# Antibody variants against bacterial ribosome-binding factor A

Target, ribosome-binding factor A: MAIQRTDRLNSLLKEVISEVIRRDVRNPYVTELVTVTRVQISRDLRYAKVFISIIGSEQAKVETIEALNSAAGFIAVNASQKVVMRYFPELNFKLDDSVDKHMRIEELLGKITKERESRQGDNSDQLEQEP

Starting antibody Fv, numbered sequentially along each chain: VH: QVQLVQSGAEVKKPGASVKVSCKASGYRITIYFINWMRQAPGQGLEWMGWIALALGMKKYADKFQGRVTFTLDTSISTAYMELSRLRSDDTAVYYCARPGKGGLDGLGYWGQGTLVTVSS VL: DVVMTQSPLSLPVTLGQPASISCRSSQSLLDERGNNYLHWYLQKPGQSPQLLIYKASNRFSGVPDRFSGSGSGTDFTLKISRVEAEDVGVYYCMQNLQGPQTFGQGTKLEIK

Computed backbone of the complex, before any changes:
Amino acid sequence: MAIQRTDRLNSLLKEVISEVIRRDVRNPYVTELVTVTRVQISRDLRYAKVFISIIGSEQAKVETIEALNSAAGFIAVNASQKVVMRYFPELNFKLDDSVDKHMRIEELLGKITKERESRQGDNSDQLEQEP
Amino acid sequence: QVQLVQSGAEVKKPGASVKVSCKASGYRITIYFINWMRQAPGQGLEWMGWIALALGMKKYADKFQGRVTFTLDTSISTAYMELSRLRSDDTAVYYCARPGKGGLDGLGYWGQGTLVTVSS
Amino acid sequence: DVVMTQSPLSLPVTLGQPASISCRSSQSLLDERGNNYLHWYLQKPGQSPQLLIYKASNRFSGVPDRFSGSGSGTDFTLKISRVEAEDVGVYYCMQNLQGPQTFGQGTKLEIK
């Protein structure tokens, strides 16, 4: 029964990390938008996965994630100054390519009629907490 | 192995500009912060600022704001620091350095230094 | 600006004996994550600075275990358990929690 607290922490972290990234991160290889799509804090509150959507080439996506992780301490310090938290988590940035996967699936099946049964399963978003 | 190799010593007159290069190897130069420091003869270290090109970020220490510019040429893996309107008290060894990880960790890798002498 | 004050500024030490260098900051270097953004460097004669300790207590790769860092908030200490001839040089503390990043004045360690 910690769902409400974890959801609030994830939402707060998403908001403050997004603000730091939007204000300070200006990557010429990131075409137009770097978006924090979700945050998943660990159960012990020490770590948070930060999922990033990037519109751009595959090389730009890889480089942006590597750069964000190389600056994770900087981002965490700046984000932590915008909130009142006893303990701000260590950040790990990951690419959120769920939209691209859905678009690739639609392109592959564009000629083939997609049945209702084939839509069942794992195309929905999955929110998994790390222990 | 990460290595930063700087350009050679320079002698400049007051009012001129200097551009110090810092060539990186062993990693992609755009990924990590590149910090610039200087050390006047017989003095301590002074931070001048940093650049993180992949993030589109730069920071100049207030003392140098308006006189210093950081750039990168990614095609030759080289960072540059340009300091304009030089004065005699700009005589120093200039260093580039990058952190070991995360932008606020310690500066794990340093260039060998570039002596810039400003004299009439 | 955060002022970093080192003591002593000159530290003559007998070979094989311990040494201790203090660094005090004008503001806390402890963040909400429990990290202290205080780093120690050694500049050997004629060389660039080299990182010894980062975030108060972590030895950088390749640094001998006779070097250790401690402290939190505003007071930090670098200790050398047994000074060797290769430890000669100027030691600097540095903070990078608050901009601009600032260094202490340096402590010159010499073998007497």

All structures and binding outcomes here are computed predictions, and none has been measured in an experiment.

## Variant 1

Problem: VH Arg28→Asn is paired with VH Gly102→Pro. Arg28 forms a salt bridge with target Glu63, and Gly102 shares a backbone hydrogen bond with target Ser70. How does the pair fare?

Solution: Predicted binding is greatly reduced, so the start remains the working design. No reliable pose emerges. Asparagine lacks arginine's charge and proline restricts the backbone, so either could be responsible.

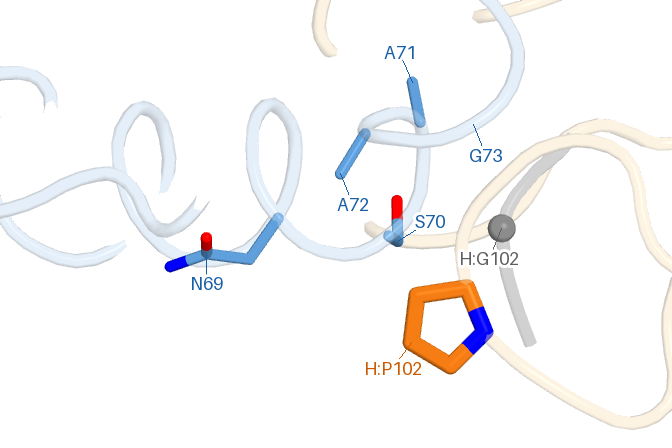
VH Gly102→Pro is laid onto the earlier pose near target Asn69 to Gly73, with the old residue gray, the new one orange and the target blue. These views use one predicted model apiece and draw its polar contacts as dashes; the text goes by what most predictions agree on, which may be fewer bonds.

## Variant 2

Problem: What follows from VH Ile31→Val with VH Phe33→Tyr? Ile31 lies against target Glu63, Glu66 and Ala67, and its backbone bonds to target Ser70. Phe33 touches target Ala71 and Phe74.

Solution: Computed binding goes down sharply, and the complex cannot be modelled with confidence. Both mutations look conservative, but losing a carbon or adding a hydroxyl may upset a close fit against the target's helices.

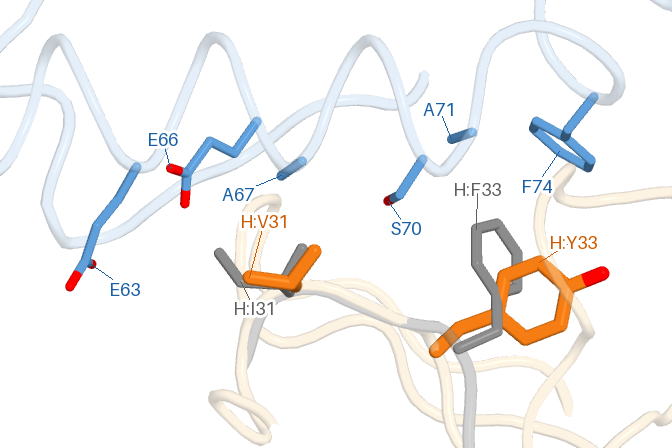
VH Ile31→Val and Phe33→Tyr are overlaid on the earlier pose beside target Glu63, Glu66, Ala67, Ala71 and Phe74.

## Variant 3

Problem: VH Gly103→His adds a side chain where glycine makes only a backbone hydrogen bond with target Ser70. What is the effect?

Solution: Predicted binding is improved, and His103 joins the working design. It keeps the backbone bond and rests against target Phe74, which VH Phe33 no longer contacts. The imidazole ring probably offers this aromatic side chain a useful packing partner.

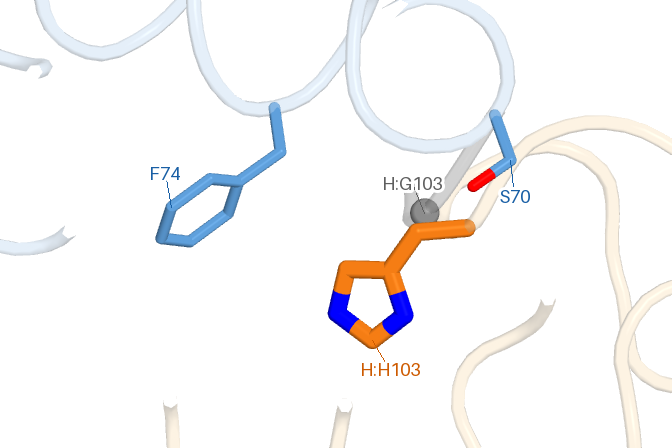
VH Gly103→His appears with target Ser70 and Phe74.

## Variant 4

Problem: VH Arg28→Asn comes with VL Glu32→Phe. Arg28 now forms salt bridges with target Glu63 and Glu66, while Glu32 touches and hydrogen-bonds to target Ser80. How does the prediction respond?

Solution: Predicted affinity is much lower, with no dependable pose. Neither replacement can reproduce the old side chain's polar interactions in full, which may explain the drop, but their effects cannot be separated.

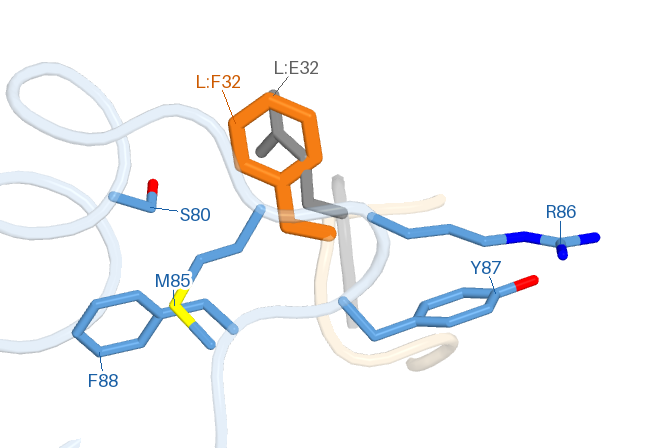
VL Glu32→Phe is shown near target Ser80 and Met85 to Phe88.

## Variant 5

Problem: What does VH Ile31→Thr do? In the working design, Ile31 touches target Glu66 and bonds to target Ser70 through its backbone.

Solution: Predicted binding is essentially unchanged, and the working design keeps isoleucine. Threonine preserves both contacts and adds a hydrogen bond to Glu66. Elsewhere, VL Asp31 meets target Val77, but the hydrogen bonds from VL Glu32 to target Ser80 and from VL Asn35 to target Glu90 disappear. The gains and losses may cancel.

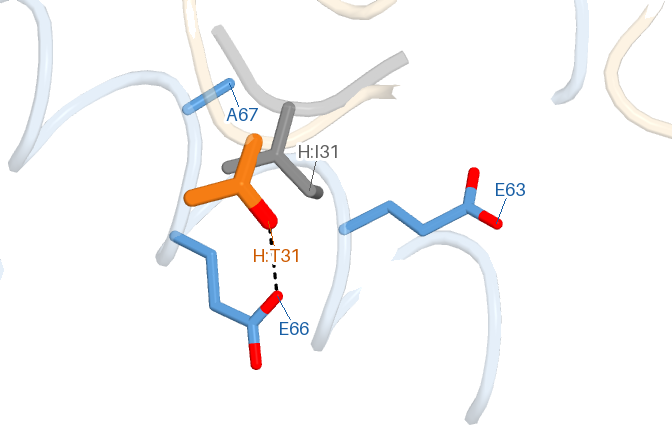
VH Ile31→Thr sits beside target Glu63, Glu66 and Ala67.

## Variant 6

Problem: VH Met57→Thr changes a CDR-H2 residue that lies against target Asp24, Val25 and Phe74. What happens?

Solution: The mutation is predicted to weaken binding severely, and the antibody's placement becomes uncertain. Short, branched threonine probably cannot span the largely nonpolar patch that flexible methionine covers.

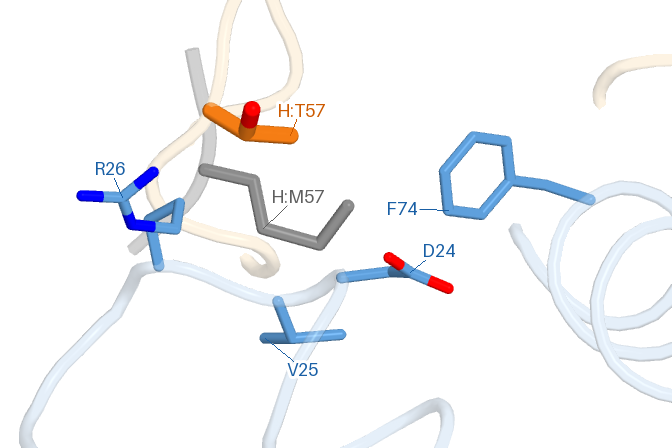
VH Met57→Thr is drawn with target Asp24, Val25, Arg26 and Phe74.

## Variant 7

Problem: VH Tyr32→Phe accompanies VL Tyr37→Arg. The first tyrosine contacts target Ser70 and the second target Val77. How does this variant compare?

Solution: Computed binding goes far down, leaving no trustworthy pose. A charge beside hydrophobic Val77 is a plausible cost, though the hydroxyl lost from VH Tyr32 could also matter.

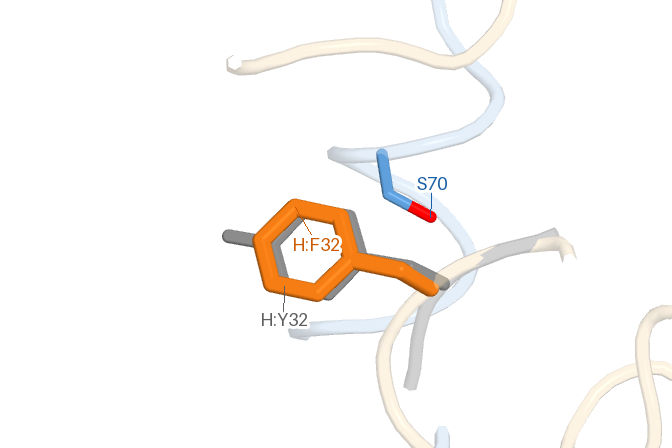
VH Tyr32→Phe is superimposed on the earlier pose next to target Ser70.

## Variant 8

Problem: What comes of VH Thr30→Val plus VH Leu55→Arg? Thr30 only grazes target Glu63. Leu55 nestles among target Val25, Ala67 and Leu68, with a backbone hydrogen bond to target Arg26.

Solution: Predicted binding is reduced. Val30 brushes target Ala67, and Arg55 holds no lasting contact. VL Glu32 shifts from target Ser80 to Tyr87, and VL Arg33 leaves target Ala76. Arginine likely suits leucine's hydrophobic site poorly, although the pairing prevents firm attribution.

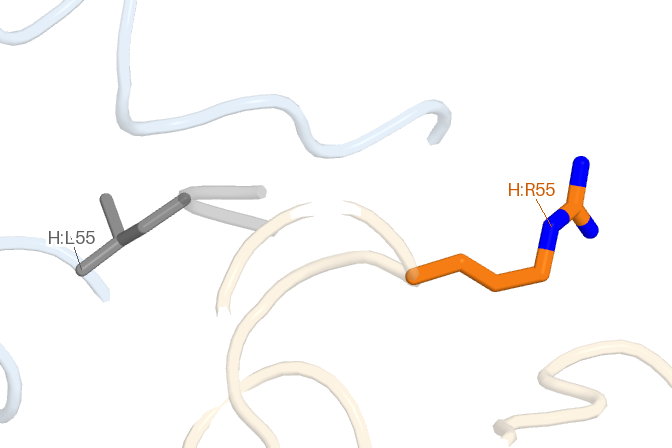
VH Leu55→Arg is shown with the old binder laid onto the new pose and no target residue near enough to draw.

## Variant 9

Problem: VH His103→Phe exchanges one ring for another. Histidine contacts target Phe74 and bonds to the backbone of target Ser70. What is the result?

Solution: Predicted affinity is far lower, and no convincing pose is found. Since both glycine and histidine do better, a ring alone seems insufficient. Phenylalanine may be too large or too nonpolar for this spot.

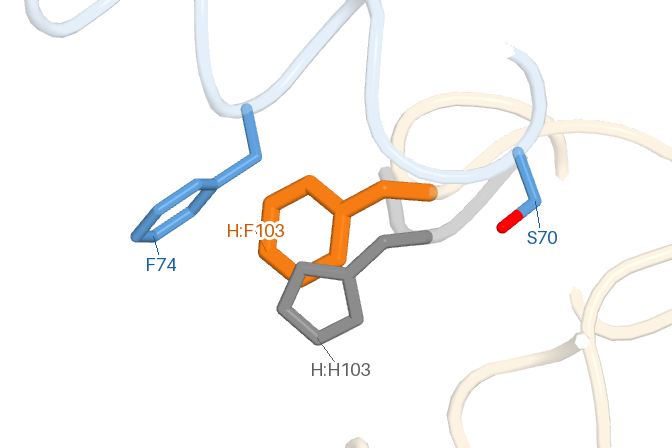
VH His103→Phe appears beside target Ser70 and Phe74.

## Variant 10

Problem: VH Leu104→Arg alters the CDR-H3 residue covering target Gly73, Phe74 and Val77. How does it fare?

Solution: It is predicted to diminish binding greatly, and the model settles on no clear arrangement. This nonpolar stretch of helix presumably offers nothing to compensate for burying a charge.

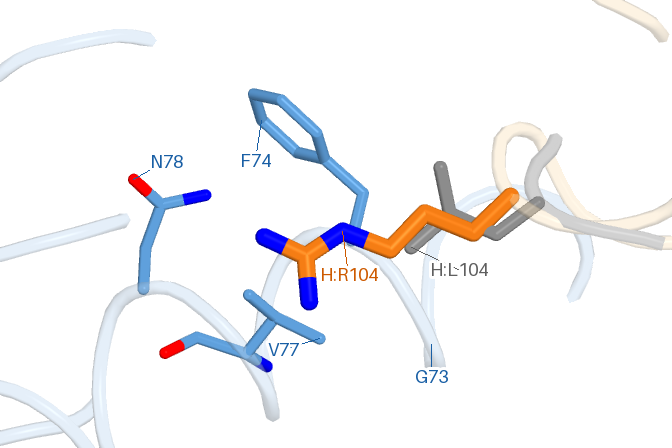
VH Leu104→Arg is laid onto the earlier pose by target Gly73, Phe74, Val77 and Asn78.

## Variant 11

Problem: What does VL Tyr37→Thr do to a design in which this CDR-L1 tyrosine leans on target Val77?

Solution: Computed binding goes down. Threonine makes no stable target contact, and VL Leu97 also loses Val77. Target Glu90 loses its salt bridge with VL Arg33 and its hydrogen bond with VL Asn35. The large ring may both reach the helix and help position its neighbours.

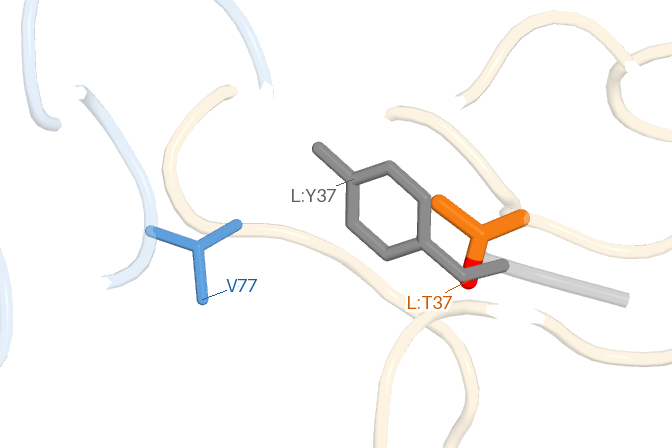
VL Tyr37→Thr is drawn with target Val77.

## Variant 12

Problem: VH Gly102→Pro is made alone, at a glycine that now only skims target Ser70. What changes?

Solution: Predicted binding is sharply reduced, without a reliable pose. In this background, proline is costly even with VH Arg28 intact. CDR-H3 probably needs a backbone shape that glycine allows and proline forbids.

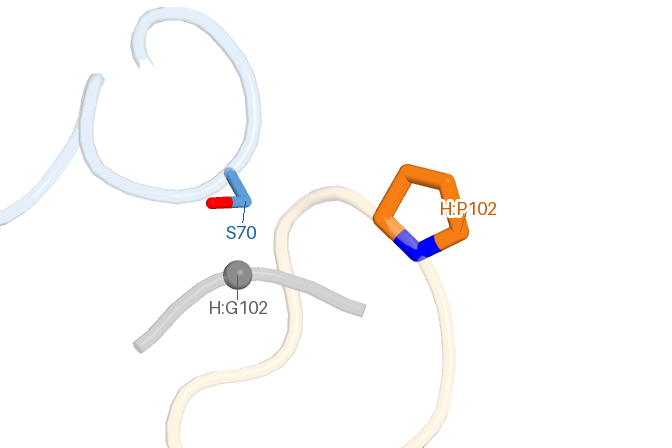
VH Gly102→Pro is overlaid on the earlier pose near target Ser70.

## Variant 13

Problem: VH Ala52→Leu enlarges a CDR-H2 residue that has no persistent target contact. What is the effect?

Solution: The mutation is predicted to boost binding and enters the working design. Leucine lightly touches target Ala67 and Ala71. VH Ile31 gains target Ala67, VH Leu55 gains target Val30, and VH Thr30 hydrogen-bonds to target Glu63. VH Arg28 loses its bridge to that glutamate, and VH Tyr32 loosens from target Ser70. Leucine may fill a gap and reseat the surrounding loops.

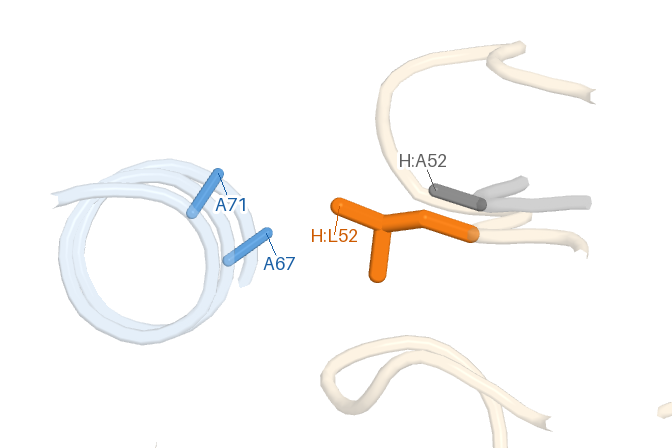
VH Ala52→Leu is shown with target Ala67 and Ala71.

## Variant 14

Problem: VH Leu52→Tyr is combined with VL Glu32→Arg. Leu52 brushes target Ala67 and Ala71, while Glu32 now makes only glancing contact with target Ser80 and Arg86 to Phe88. How does the pair compare?

Solution: Predicted affinity is much lower. Yet Tyr52 presses against both alanines and bonds to the Ala67 backbone. Arg32 touches target Tyr87 and bonds to the backbones of target Ser80, Val83 and Met85. These new contacts do not explain the drop. VH Thr30 loses its bond to target Glu63 and VH Ile31 leaves target Glu63 and Ala67, so added bulk may displace CDR-H1.

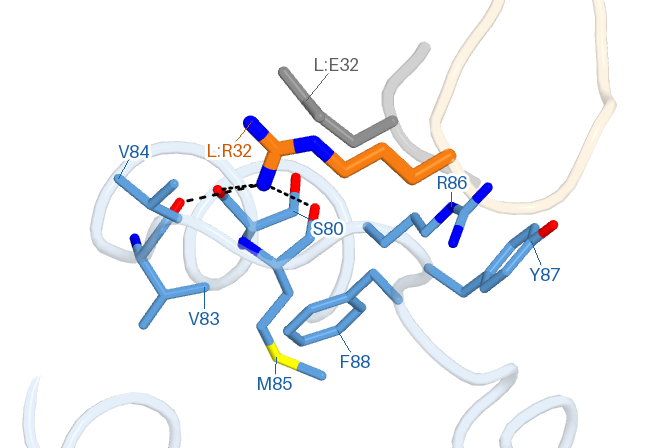
VL Glu32→Arg appears with target Ser80 and Val83 to Phe88.

## Variant 15

Problem: What follows from VH Ile31→Asp with VH Tyr32→Asn? Ile31 contacts target Glu63, Glu66 and Ala67, and its backbone bonds to target Ser70, which Tyr32 just reaches.

Solution: Computed binding goes down steeply, and the pose is unresolved. The two glutamates would be expected to repel aspartate, though removing the tyrosine ring may contribute.

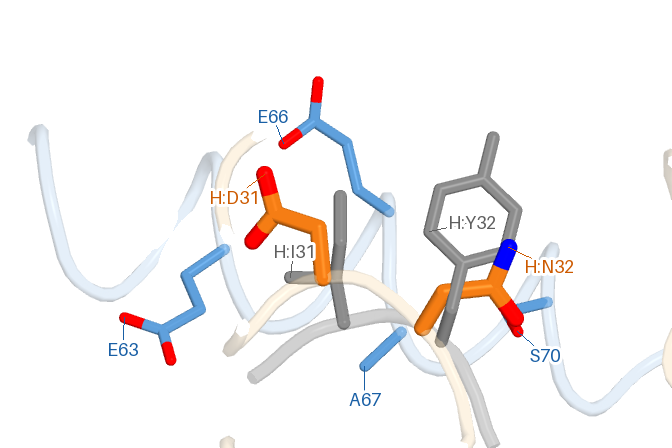
VH Ile31→Asp and Tyr32→Asn are laid onto the earlier pose by target Glu63, Glu66, Ala67 and Ser70.

## Variant 16

Problem: VH Ile31→Thr is paired with VL Glu32→Ser. Ile31 lies on target Glu63, Glu66 and Ala67 and bonds to target Ser70, while Glu32 grazes target Ser80 and Arg86 to Phe88. What happens?

Solution: The pair is predicted to strengthen binding, and both join the working design. Thr31 keeps isoleucine's contacts and hydrogen-bonds to Glu66, while Ser32 forms a backbone bond with Phe88. VH Arg28 regains its bridge to Glu63 as VH Thr30 loses its bond there. Small serine may let CDR-L1 settle closer. Threonine alone is neutral in variant 5, but the background differs, so neither mutation earns sole credit.

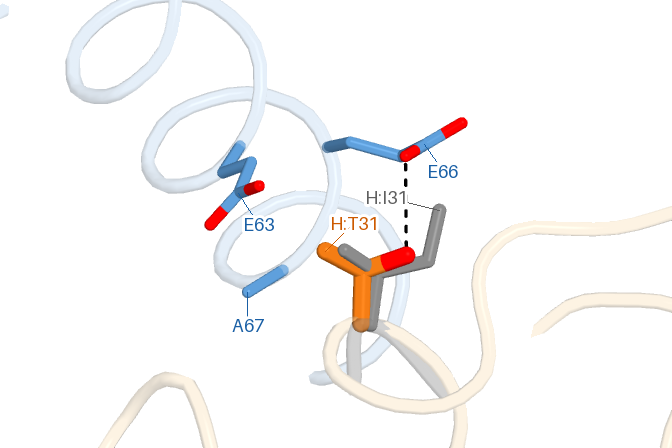
VH Ile31→Thr is drawn beside target Glu63, Glu66 and Ala67.

## Variant 17

Problem: VH Leu52→Gly removes a side chain in light contact with target Ala67, Ser70 and Ala71. How does the prediction respond?

Solution: Predicted binding is greatly reduced. Glycine makes no lasting contact, and VH Thr31 loses target Glu63 and Ala67, although VH Tyr32, Met57 and Leu104 gain packing. With alanine also ranking below leucine, some bulk here seems to support the fit of CDR-H1.

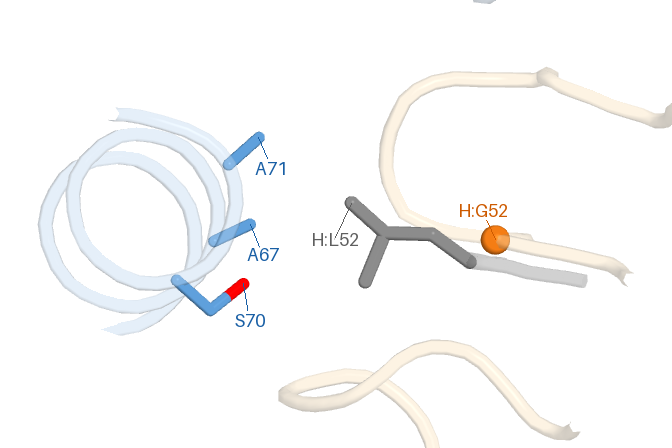
VH Leu52→Gly appears with target Ala67, Ser70 and Ala71.

## What the target wants

Variant 16 is the best overall, carrying VH Ile31→Thr, Ala52→Leu and Gly103→His with VL Glu32→Ser. Its predicted binding is greatly improved over the start, and its modelled interface is moderately confident.

Final design: VH: QVQLVQSGAEVKKPGASVKVSCKASGYRITTYFINWMRQAPGQGLEWMGWILLALGMKKYADKFQGRVTFTLDTSISTAYMELSRLRSDDTAVYYCARPGKGHLDGLGYWGQGTLVTVSS VL: DVVMTQSPLSLPVTLGQPASISCRSSQSLLDSRGNNYLHWYLQKPGQSPQLLIYKASNRFSGVPDRFSGSGSGTDFTLKISRVEAEDVGVYYCMQNLQGPQTFGQGTKLEIK

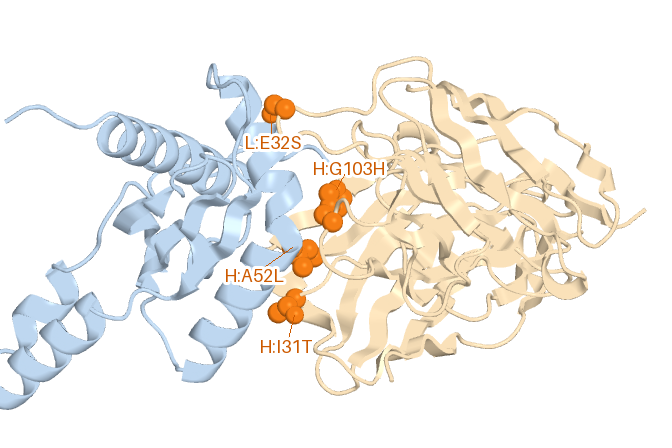
The final complex shows the target in pale blue and the binder in pale orange, with side chains that differ from the start as orange spheres.

Facing target Glu63 and Glu66, the predictions favor positive arginine at VH 28 and uncharged threonine or isoleucine at VH 31. At the other acidic site, VL Arg33 and Asn35 engage target Glu90, while the small VL Ser32 bonds to the backbone of target Phe88.

The target's nonpolar surface, including Val25, Ala67, Ala71, Gly73 and Phe74, appears to suit hydrophobic partners: VH Phe33, Trp50, Leu55, Met57 and Leu104. The predictions also favor medium-sized leucine at VH 52, flexible glycine at VH 102, histidine at VH 103 and tyrosine at VL 37.

Single mutations argue against glycine at VH 52, threonine at VH 57 or VL 37, proline at VH 102, phenylalanine at VH 103 and arginine at VH 104. Paired mutations suggest, less firmly, avoiding asparagine at VH 28, an acid at VH 31 and arginine at VH 55.